The target is a C1q domain-containing protein from Clupeocephala, and the binder is an 81-residue minibinder.

Target sequence: MSEEKRRDEKRREEKRREEKRREEKRREENEVFYKIAFSASLSASGESKYTGPFNTEVTLKYTNVFVNTGNAYNSNTGIFTAPIRGVYTFRFSITGHGSDSSTGARLFKNGRHVVIAYCHQPTYSVSTTNGASLLLEVGDVVYVQLFPKSKIFDNGNFYNTFSGQLLFTV

Starting binder sequence: MSRRERFARELEEIGPQELTVAADALQQFMEEEGADDEEIIKEFYDRLAEEQPPEMRRAIRVLRRNAGFLAQYARVQRAQQ

Structure prediction before any mutation:
């Protein structure tokens, strides 16, 4: 093999490697440009309203959307769907009035329980919150379900919230 | 295997509680200090790992090892403000 042919092969290989690096960098920049965040409350109505109690878990539809950058939260279903692989953080809050019913809800990922926010007391208003950071694949879903036999309260003061955001891509 | 795919596999090996602690701590640090530099993020995680249980130290090491990706994301987010 001539020295000229070896130099030509080396040049072509270097060019292909450079093009691959440019494409990888462009992909990384595009992925990182995506802002994904949502924040919603259960109700914006000024009317006092209770949700629950139910005998089974029921997905909470947080229909009053404050922010939905990236449109990953569906207010008609109450479901967040990850549009890009990454670590996301979620937080939810619920409020109840003291009663025989508890104040509880669970965060779910793809039908699996992640964390619960729960309290139970006979008097006064009570609020509880919880959250988690999760590695999500594209299409993974996250949502909040009211705990069986729990009851929550709202009157347009945004007592009951659900929010999440992309922390970083993977 | 790409660097990002290796990161994803490493993340799958740590527990959800440890991931939550380590990732939330970084988010708070980045918000408070404006940290967007790889070495600053590594130093943060080195301090966070002090006197932690083994499971927590393992999780912190995963994020620390990949601080370059975390810093890159922080810089892009700051540029969009």
């Amino acid at each position: 093999m001539s020295e000229e042919k070896r130099r030509d092969e080396k040049r072509r290989e270097e060019k292909r490697r450079e093009e691959k690096r440019r494409e990888e960098k462009r992909r990384e920049e595009n992925e990182v440009f995506y802002k994904i965040a949502f924040s919603a409350s259960l109700s914006a109505s000024g009317e006092s309203k209770y949700t629950g109690p139910f005998n089974t878990e029921v997905t909470l539809k947080y229909t009053n959307v404050f922010v939905n950058t990236g449109n990953a939260y569906n207010s008609n279903t109450g479901i967040f769907t990850a549009p890009i692989r990454g670590v996301y953080t979620f937080r939810f809050s619920i409020t109840g009035h003291g009663s025989d019913s508890s104040t509880g809800a669970r965060l779910f990922k793809n039908g699996r329980h992640v964390v619960i926010a729960y309290c139970h007391q006979p008097t006064y208003s009570v609020s509880t919150t919880n959250g988690a950071s999760l590695l999500l694949e594209v299409g993974d879903v996250v949502y909040v379900q009211l705990f069986p036999k729990s009851k929550i309260f709202d009157n347009g003061n945004f007592y009951n919230t659900f929010s999440g955001q992309l922390l970083f891509t993977v | 295997m790409s660097r990002r795919e290796r990161f994803a596999r490493e993340l799958e090996e740590i527990g959800p509680q440890e991931l939550t602690v380590a990732a939330d701590a970084l988010q708070q640090f980045m918000e408070e200090e404006g940290a967007d530099d790889e070495e600053i993020i590594k130093e943060f995680y080195d301090r966070l790992a002090e006197e932690q249980p083994p499971e927590m130290r393992r999780a912190i090491r995963v994020l620390r090892r990949n601080a370059g990706f975390l810093a890159q994301y922080a810089r892009v987010q700051r540029a969009q403000q």

Every structure and every effect on binding described here was computed, not measured: the calls rest on how a structure prediction model judged each modelled interface.

Under the T20G variant, interaction with the target was predicted to be disfavoured. T20 sits on the binder's helix 2, where it packed on A132 and S133 of a target strand and its side chain hydrogen-bonded to the backbone of S133. G20 kept only a marginal contact with S133. Glycine has no side chain to make that bond, which probably accounts for much of the loss. Elsewhere, the binder's R4 lost its salt bridge with E31, and D24 lost hydrogen bonds to T89 and S133. The parent sequence stayed as it was.

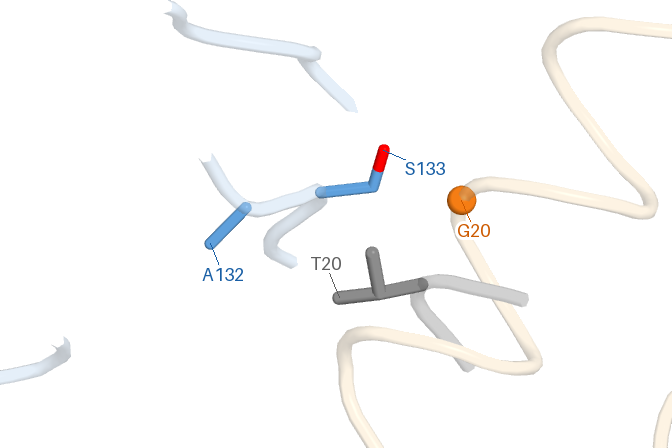
T20G on the binder, with the old side chain in gray, the new one in orange and target residues A132 and S133 in blue. Each close-up shows one of several predicted models, with close polar atoms joined by dashes; only those that persist from model to model count as bonds in the text.

A8V/L19A on the binder: predicted binding far down vs. the parent sequence. In the parent, A8 on helix 1 packed on the target's R85, and L19 on helix 2 packed on V87. The first mutation added bulk and the second removed it. The model could not place this variant with confidence, so there were no new contacts to read, and the two mutations cannot be told apart. Neither was carried forward.

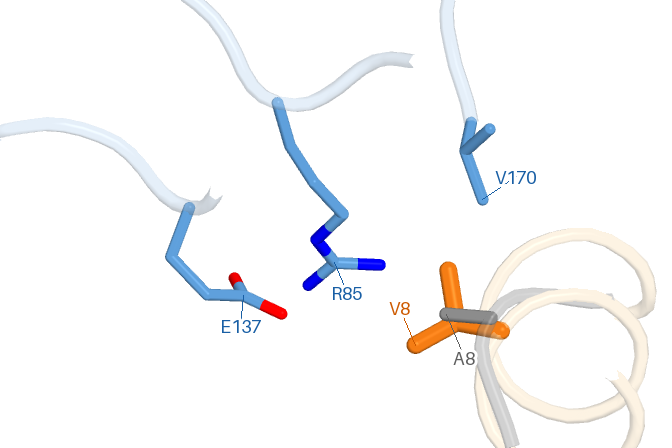
A8V, laid onto the earlier design's pose, with target residues R85, E137 and V170.

A23V vs. the parent sequence: predicted stronger. A23, on helix 2, had only grazed V87, S133, L167 and F168 of the target. V23 packed properly on S133 and L167, and a likely reason is that the larger nonpolar side chain covered more of this mostly nonpolar patch. The binder's Q72 also gained packing on E29 and a hydrogen bond to its backbone, while A8 reached V170. There were costs: T20 no longer packed on S133, D24 lost its bond to T89, and Y73 lost L166. V23 became part of the parent sequence.

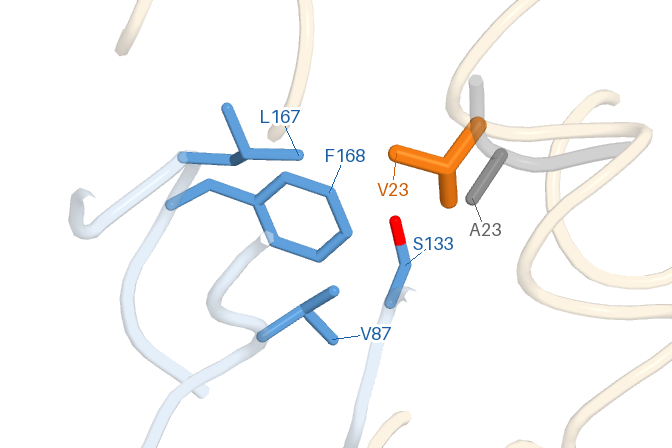
A23V on the binder, with target residues V87, S133, L167 and F168.

Under the R4K/Q72R variant, interaction with the target was predicted to be essentially unaffected. R4 on helix 1 packed on the target's E31 and V170, formed a salt bridge with E31, and hydrogen-bonded to the backbone of V170. K4 kept the packing and the salt bridge, but exchanged that hydrogen bond for one to T169. On helix 4, Q72 gave up its contacts with E29 and F33, and R72 packed on E28 instead. Lysine carries the same positive charge as arginine, which fits the small effect. The parent sequence did not change.

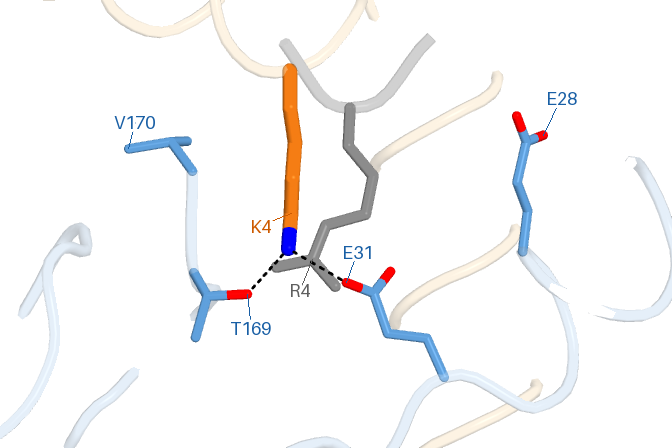
R4K on the binder, with target residues E28, E31, T169 and V170.

R4K/L63F on the binder: predicted binding up vs. the parent sequence. K4 again held the salt bridge with E31 and a hydrogen bond to T169, and now packed on T169 and V170. On helix 4, L63 had only brushed F168 of the target, whereas F63 packed on it; a larger aromatic side chain plausibly suits an aromatic neighbour. Other binder residues gained contacts too: E12 a salt bridge with R85, P16 packing on L134, and F69 packing on F168. Q72 lost its contacts with E29, and Y73 lost F33. R4K had made no clear difference alongside Q72R, but L63F was never tried alone, so the gain belongs to the pair. Both mutations were carried forward.

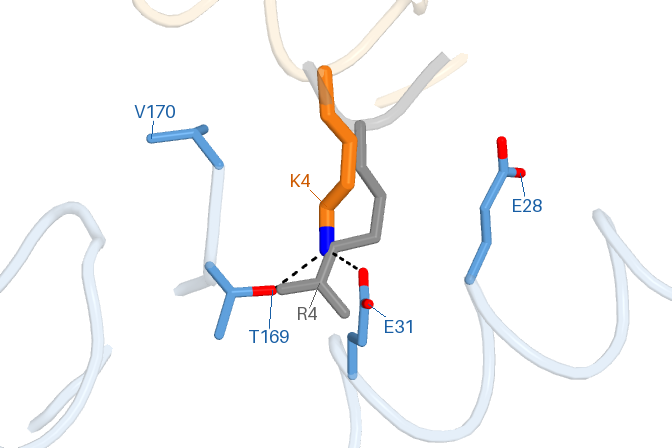
R4K on the binder, with target residues E28, E31, T169 and V170.

T20G vs. the parent sequence: predicted far weaker. This was the earlier mutation in a new background. T20 now packed on A132 and still hydrogen-bonded through its side chain to the backbone of S133. G20 again left only a faint contact with S133, and P16 lost its packing on L134. The missing side chain remains the simplest explanation. T20 was kept.

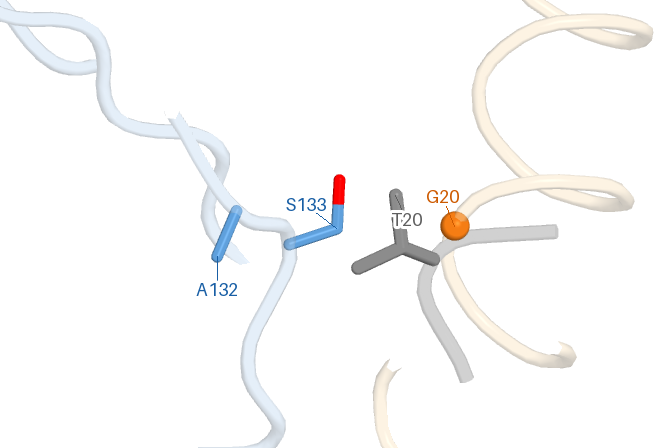
T20G on the binder, with target residues A132 and S133.

Under the L19V/Y73D variant, interaction with the target was predicted to be strongly disfavoured. L19 on helix 2 had packed on S133, L134 and L135, and V19 kept only S133. Y73 on helix 4 had packed on V32, L167 and F168, and D73 kept only F168. The whole binding pose shifted, and E12 lost its salt bridge with R85. A small charged side chain is probably a poor partner for that nonpolar surface, though the shorter V19 may have contributed. The parent sequence stood.

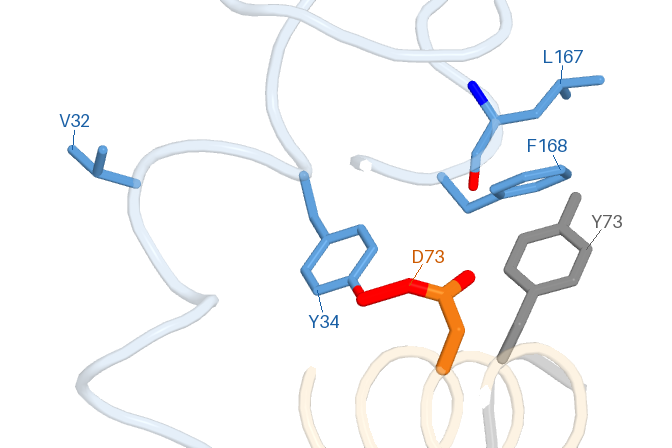
Y73D on the binder, with target residues V32, Y34, L167 and F168.

F7M/E12L/V23F/Q72I on the binder: predicted binding far down vs. the parent sequence. In the parent, F7 packed on F168 and V170; E12 formed a salt bridge with R85 and packed on L135, despite lying near the like-charged E137; V23 packed on S133; and Q72 lay at the edge of K25 and E29. The variant had no reliable modelled pose, so the contacts cannot show which of the four mutations did the damage. None was kept.

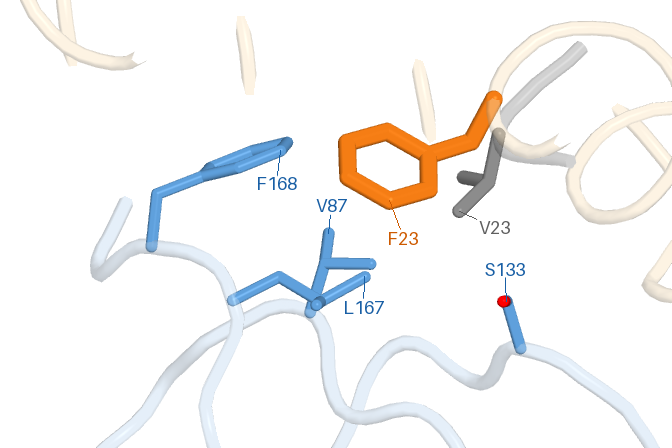
V23F on the binder, with target residues V87, S133, L167 and F168.

E12F/P16G/L19M/Q80N vs. the parent sequence: predicted far weaker. F12 still packed on L135, and on E137 as well, but the salt bridge with R85 was gone. G16 lost the packing of P16 on L134, M19 kept L134 and L135 but not S133, and N80 kept F33 but not K35. F63 also came away from F168. Losing the negative charge opposite R85 may have hurt, but four mutations changed together and none can be singled out. The parent sequence was unchanged.

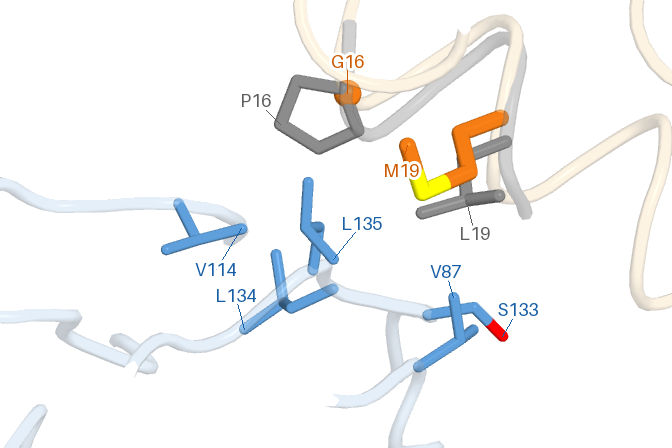
L19M and P16G on the binder, with target residues V87, V114, S133, L134 and L135.

Under the L11D variant, interaction with the target was predicted to be strongly disfavoured. L11, on helix 1, packed on the target's L135 and V170. With D11 the model found no pose it trusted. This was a single mutation, so the inference is cleaner: a negative charge is poorly suited to a site between two nonpolar residues. L11 stayed.

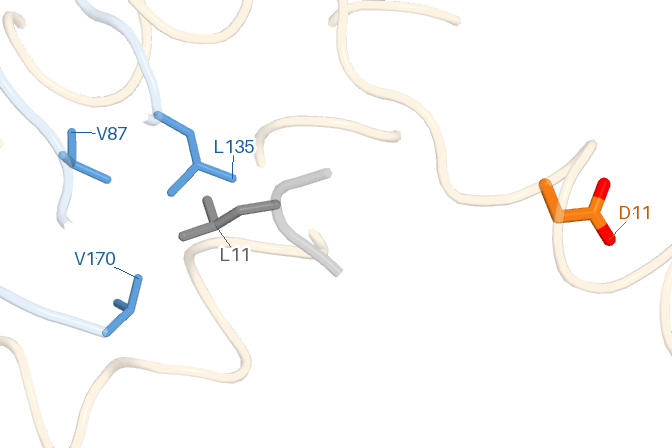
L11D, laid onto the earlier design's pose, with target residues V87, L135 and V170.

L11M/I40E/M56A/Q80S on the binder: predicted binding up vs. the parent sequence. M11 kept L135 and V170 and added V87, perhaps because its long, nonpolar side chain still suited the site. Residues 40 and 56, on helices 3 and 4, had no steady target contact before or after. S80 kept only a slight contact with K35, where Q80 had packed on both F33 and K35. Q17 gained a side-chain hydrogen bond to the backbone of V114, and F69 gained packing on V170, while K4 lost packing on T169, F7 on V170 and L19 on S133. The gain cannot be assigned to one mutation. All four entered the parent sequence.

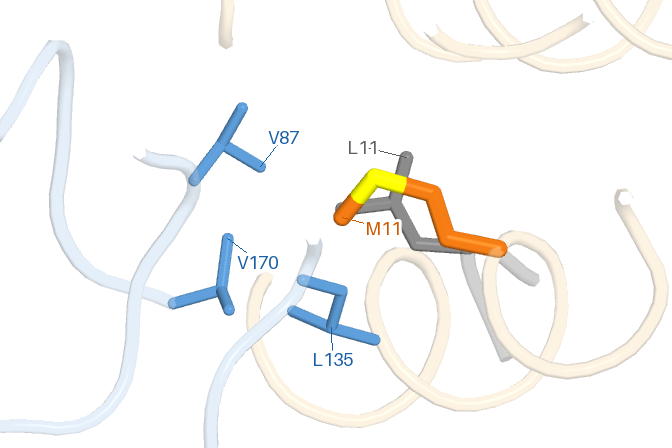
L11M on the binder, with target residues V87, L135 and V170.

Y45L vs. the parent sequence: predicted far weaker. Y45 lies on helix 3 and had no steady contact with the target, and neither did L45. Even so, the pose shifted: E5 lost its salt bridge with R85, and M11 lost V87 and L135. Y45 may help hold the binder's own helices in place, but the target contacts alone cannot show that. Y45 was retained.

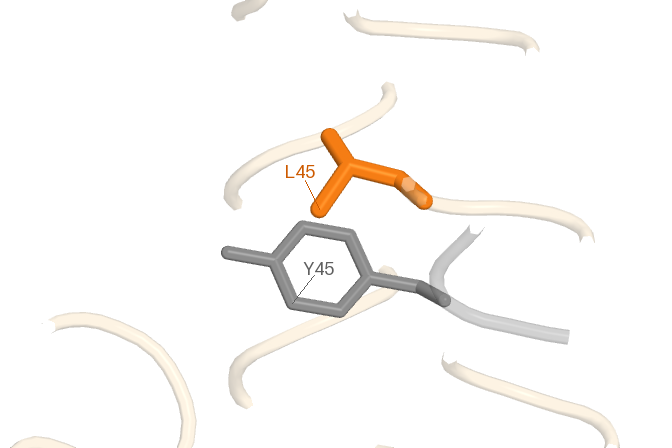
Y45L on the binder, with no target residue close enough to be drawn.

Under the I41L variant, interaction with the target was predicted to be essentially unaffected. Residue 41, also on helix 3, had no steady target contact with either side chain. Isoleucine and leucine are similar in size and equally nonpolar, which fits the result. E5 did lose its salt bridge with R85, without a clear predicted penalty. I41 remained in the parent sequence.

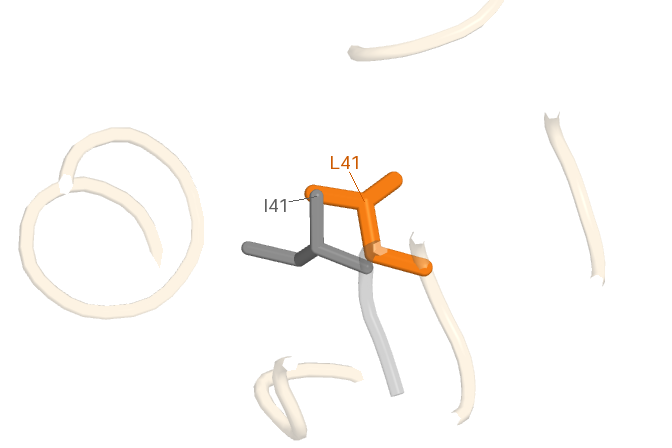
I41L on the binder, with no target residue close enough to be drawn.

T20G on the binder: predicted binding far down vs. the parent sequence. In this third background, T20 still packed on A132 and hydrogen-bonded to the backbone of S133, while G20 had no steady target contact at all. Q17 also lost its bond to V114. K4 regained a salt bridge with E31, but that evidently did not compensate. T20 stayed in place.

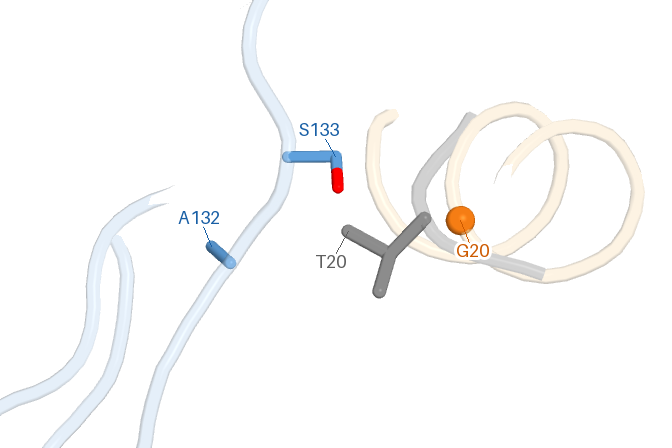
T20G on the binder, with target residues A132 and S133.

A8D/Q72K vs. the parent sequence: predicted far weaker. On paper the new contacts looked attractive: D8 formed a salt bridge with R85 and kept packing on V170, and K72 formed one with E28, where Q72 had only packed. But E5 lost its own bridge to R85, so that charge pairing was exchanged rather than added. K4 also lost its bond to T169, and F69 its packing on V170. These changes do not fully explain so large a drop. Neither mutation was kept.

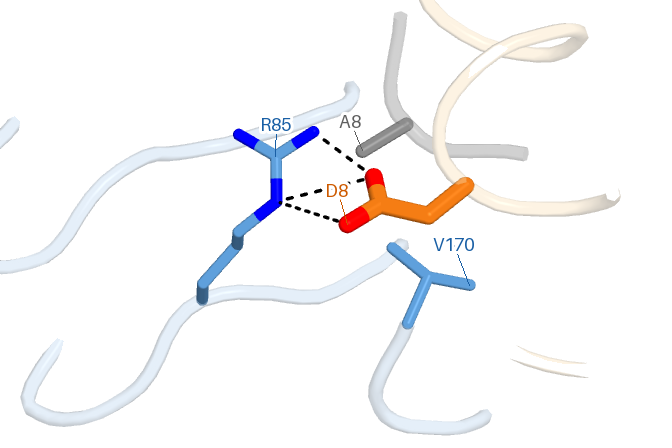
A8D on the binder, with target residues R85 and V170.

Under the L26I/Y73F variant, interaction with the target was predicted to be strongly disfavoured. L26 on helix 2 had only skimmed F168, while Y73 packed on L167 and F168. Y73F keeps the aromatic ring and removes only the hydroxyl, yet the model had no confident pose for the variant. The contacts do not reveal why, or which mutation mattered. The parent sequence was left alone.

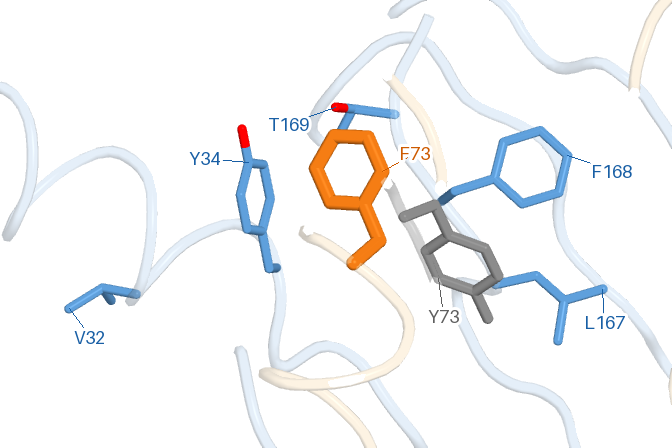
Y73F on the binder, with target residues V32, Y34, L167, F168 and T169.

Q72R on the binder: predicted binding flat vs. the parent sequence. Q72 had packed on E28, and R72 had no steady target contact. Meanwhile K4 gained a salt bridge with E31 and E5 lost the one with R85, an exchange that may have roughly balanced out. Q72 was kept.

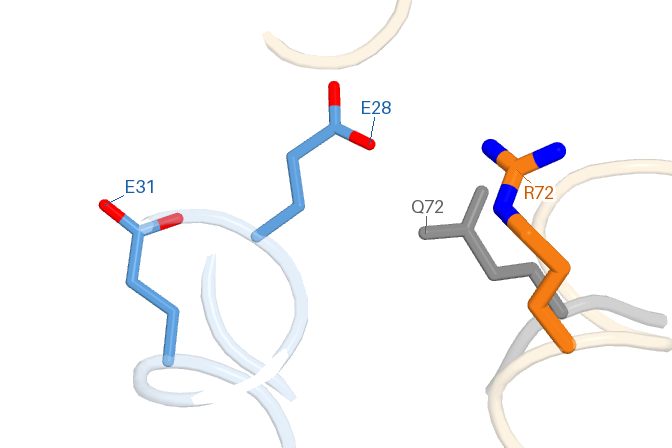
Q72R on the binder, with target residues E28 and E31.

P16Y/F69W vs. the parent sequence: predicted weaker. Y16 kept the packing of P16 on V114 and L134 and added a side-chain hydrogen bond to the backbone of V114, but Q17 lost its bond to that same backbone. W69 gave up F168 and V170 for packing on V32 and a hydrogen bond to the backbone of T169. Losing that nonpolar packing may have outweighed the gains, though the two mutations were not separated. Neither was adopted.

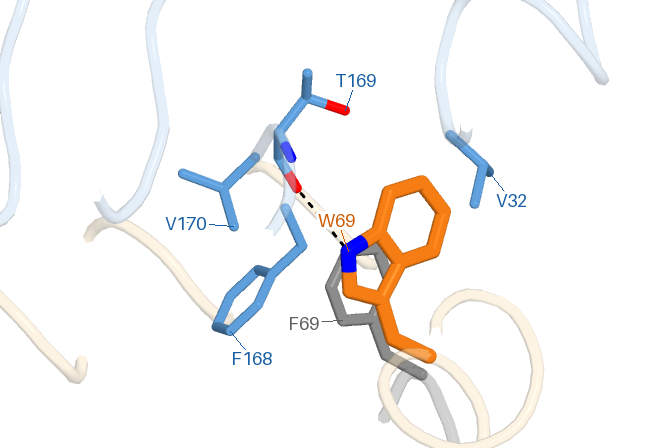
F69W on the binder, with target residues V32, F168, T169 and V170.

The best design was therefore the parent sequence that already carried A23V, R4K, L63F, L11M, I40E, M56A and Q80S. Its binding was predicted to be far stronger than the starting design's, with a confidently modelled interface.

Final binder sequence: MSRKERFAREMEEIGPQELTVAVDALQQFMEEEGADDEEEIKEFYDRLAEEQPPEARRAIRVFRRNAGFLAQYARVQRASQ

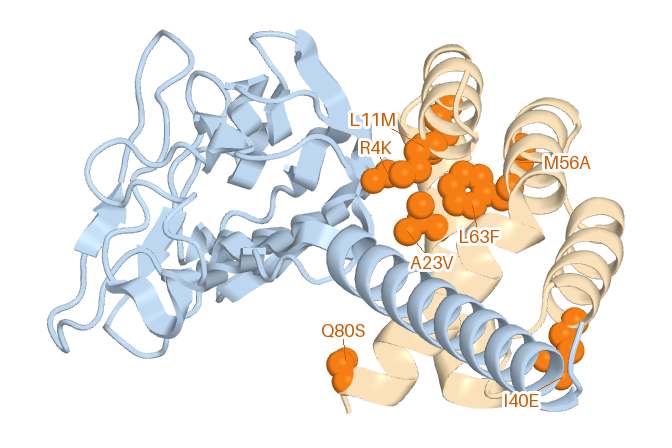
The whole final complex, with the target in pale blue, the binder in pale orange and the side chains that differ from the start as orange spheres.

Taken together, the predictions favor a binder that covers this target's nonpolar strand surface with helices 1, 2 and 4, and places a few polar groups precisely at its edges. The clearest single position is T20: it needs a side chain that can hydrogen-bond to the backbone of S133, and glycine was disfavoured in all three backgrounds. Position 11 needs a nonpolar side chain against L135 and V170. Leucine served, methionine was part of an improved variant, and aspartate alone was strongly disfavoured. Position 23 favored valine over alanine; phenylalanine appeared only in a failed combination, so whether it is too large remains open.

Around L167 and F168, the predictions favor keeping Y73 and F69 and having phenylalanine at position 63, although the evidence for each comes from combined mutations. The same caution applies to L19, which faces L134 and L135: every variant that changed it was predicted to be far worse, but always with other mutations present. At the charged edge, position 4 tolerated lysine in place of arginine, and E12 is best left opposite R85. Position 72 accepted glutamine or arginine with little difference.

What to avoid, on these predictions, is a charge buried against the nonpolar patch, a glycine where a side chain makes a key bond, and the assumption that each new salt bridge is a gain. Residues away from the target deserve care as well: I41L was harmless, but Y45L was strongly disfavoured without either side chain steadily touching the target.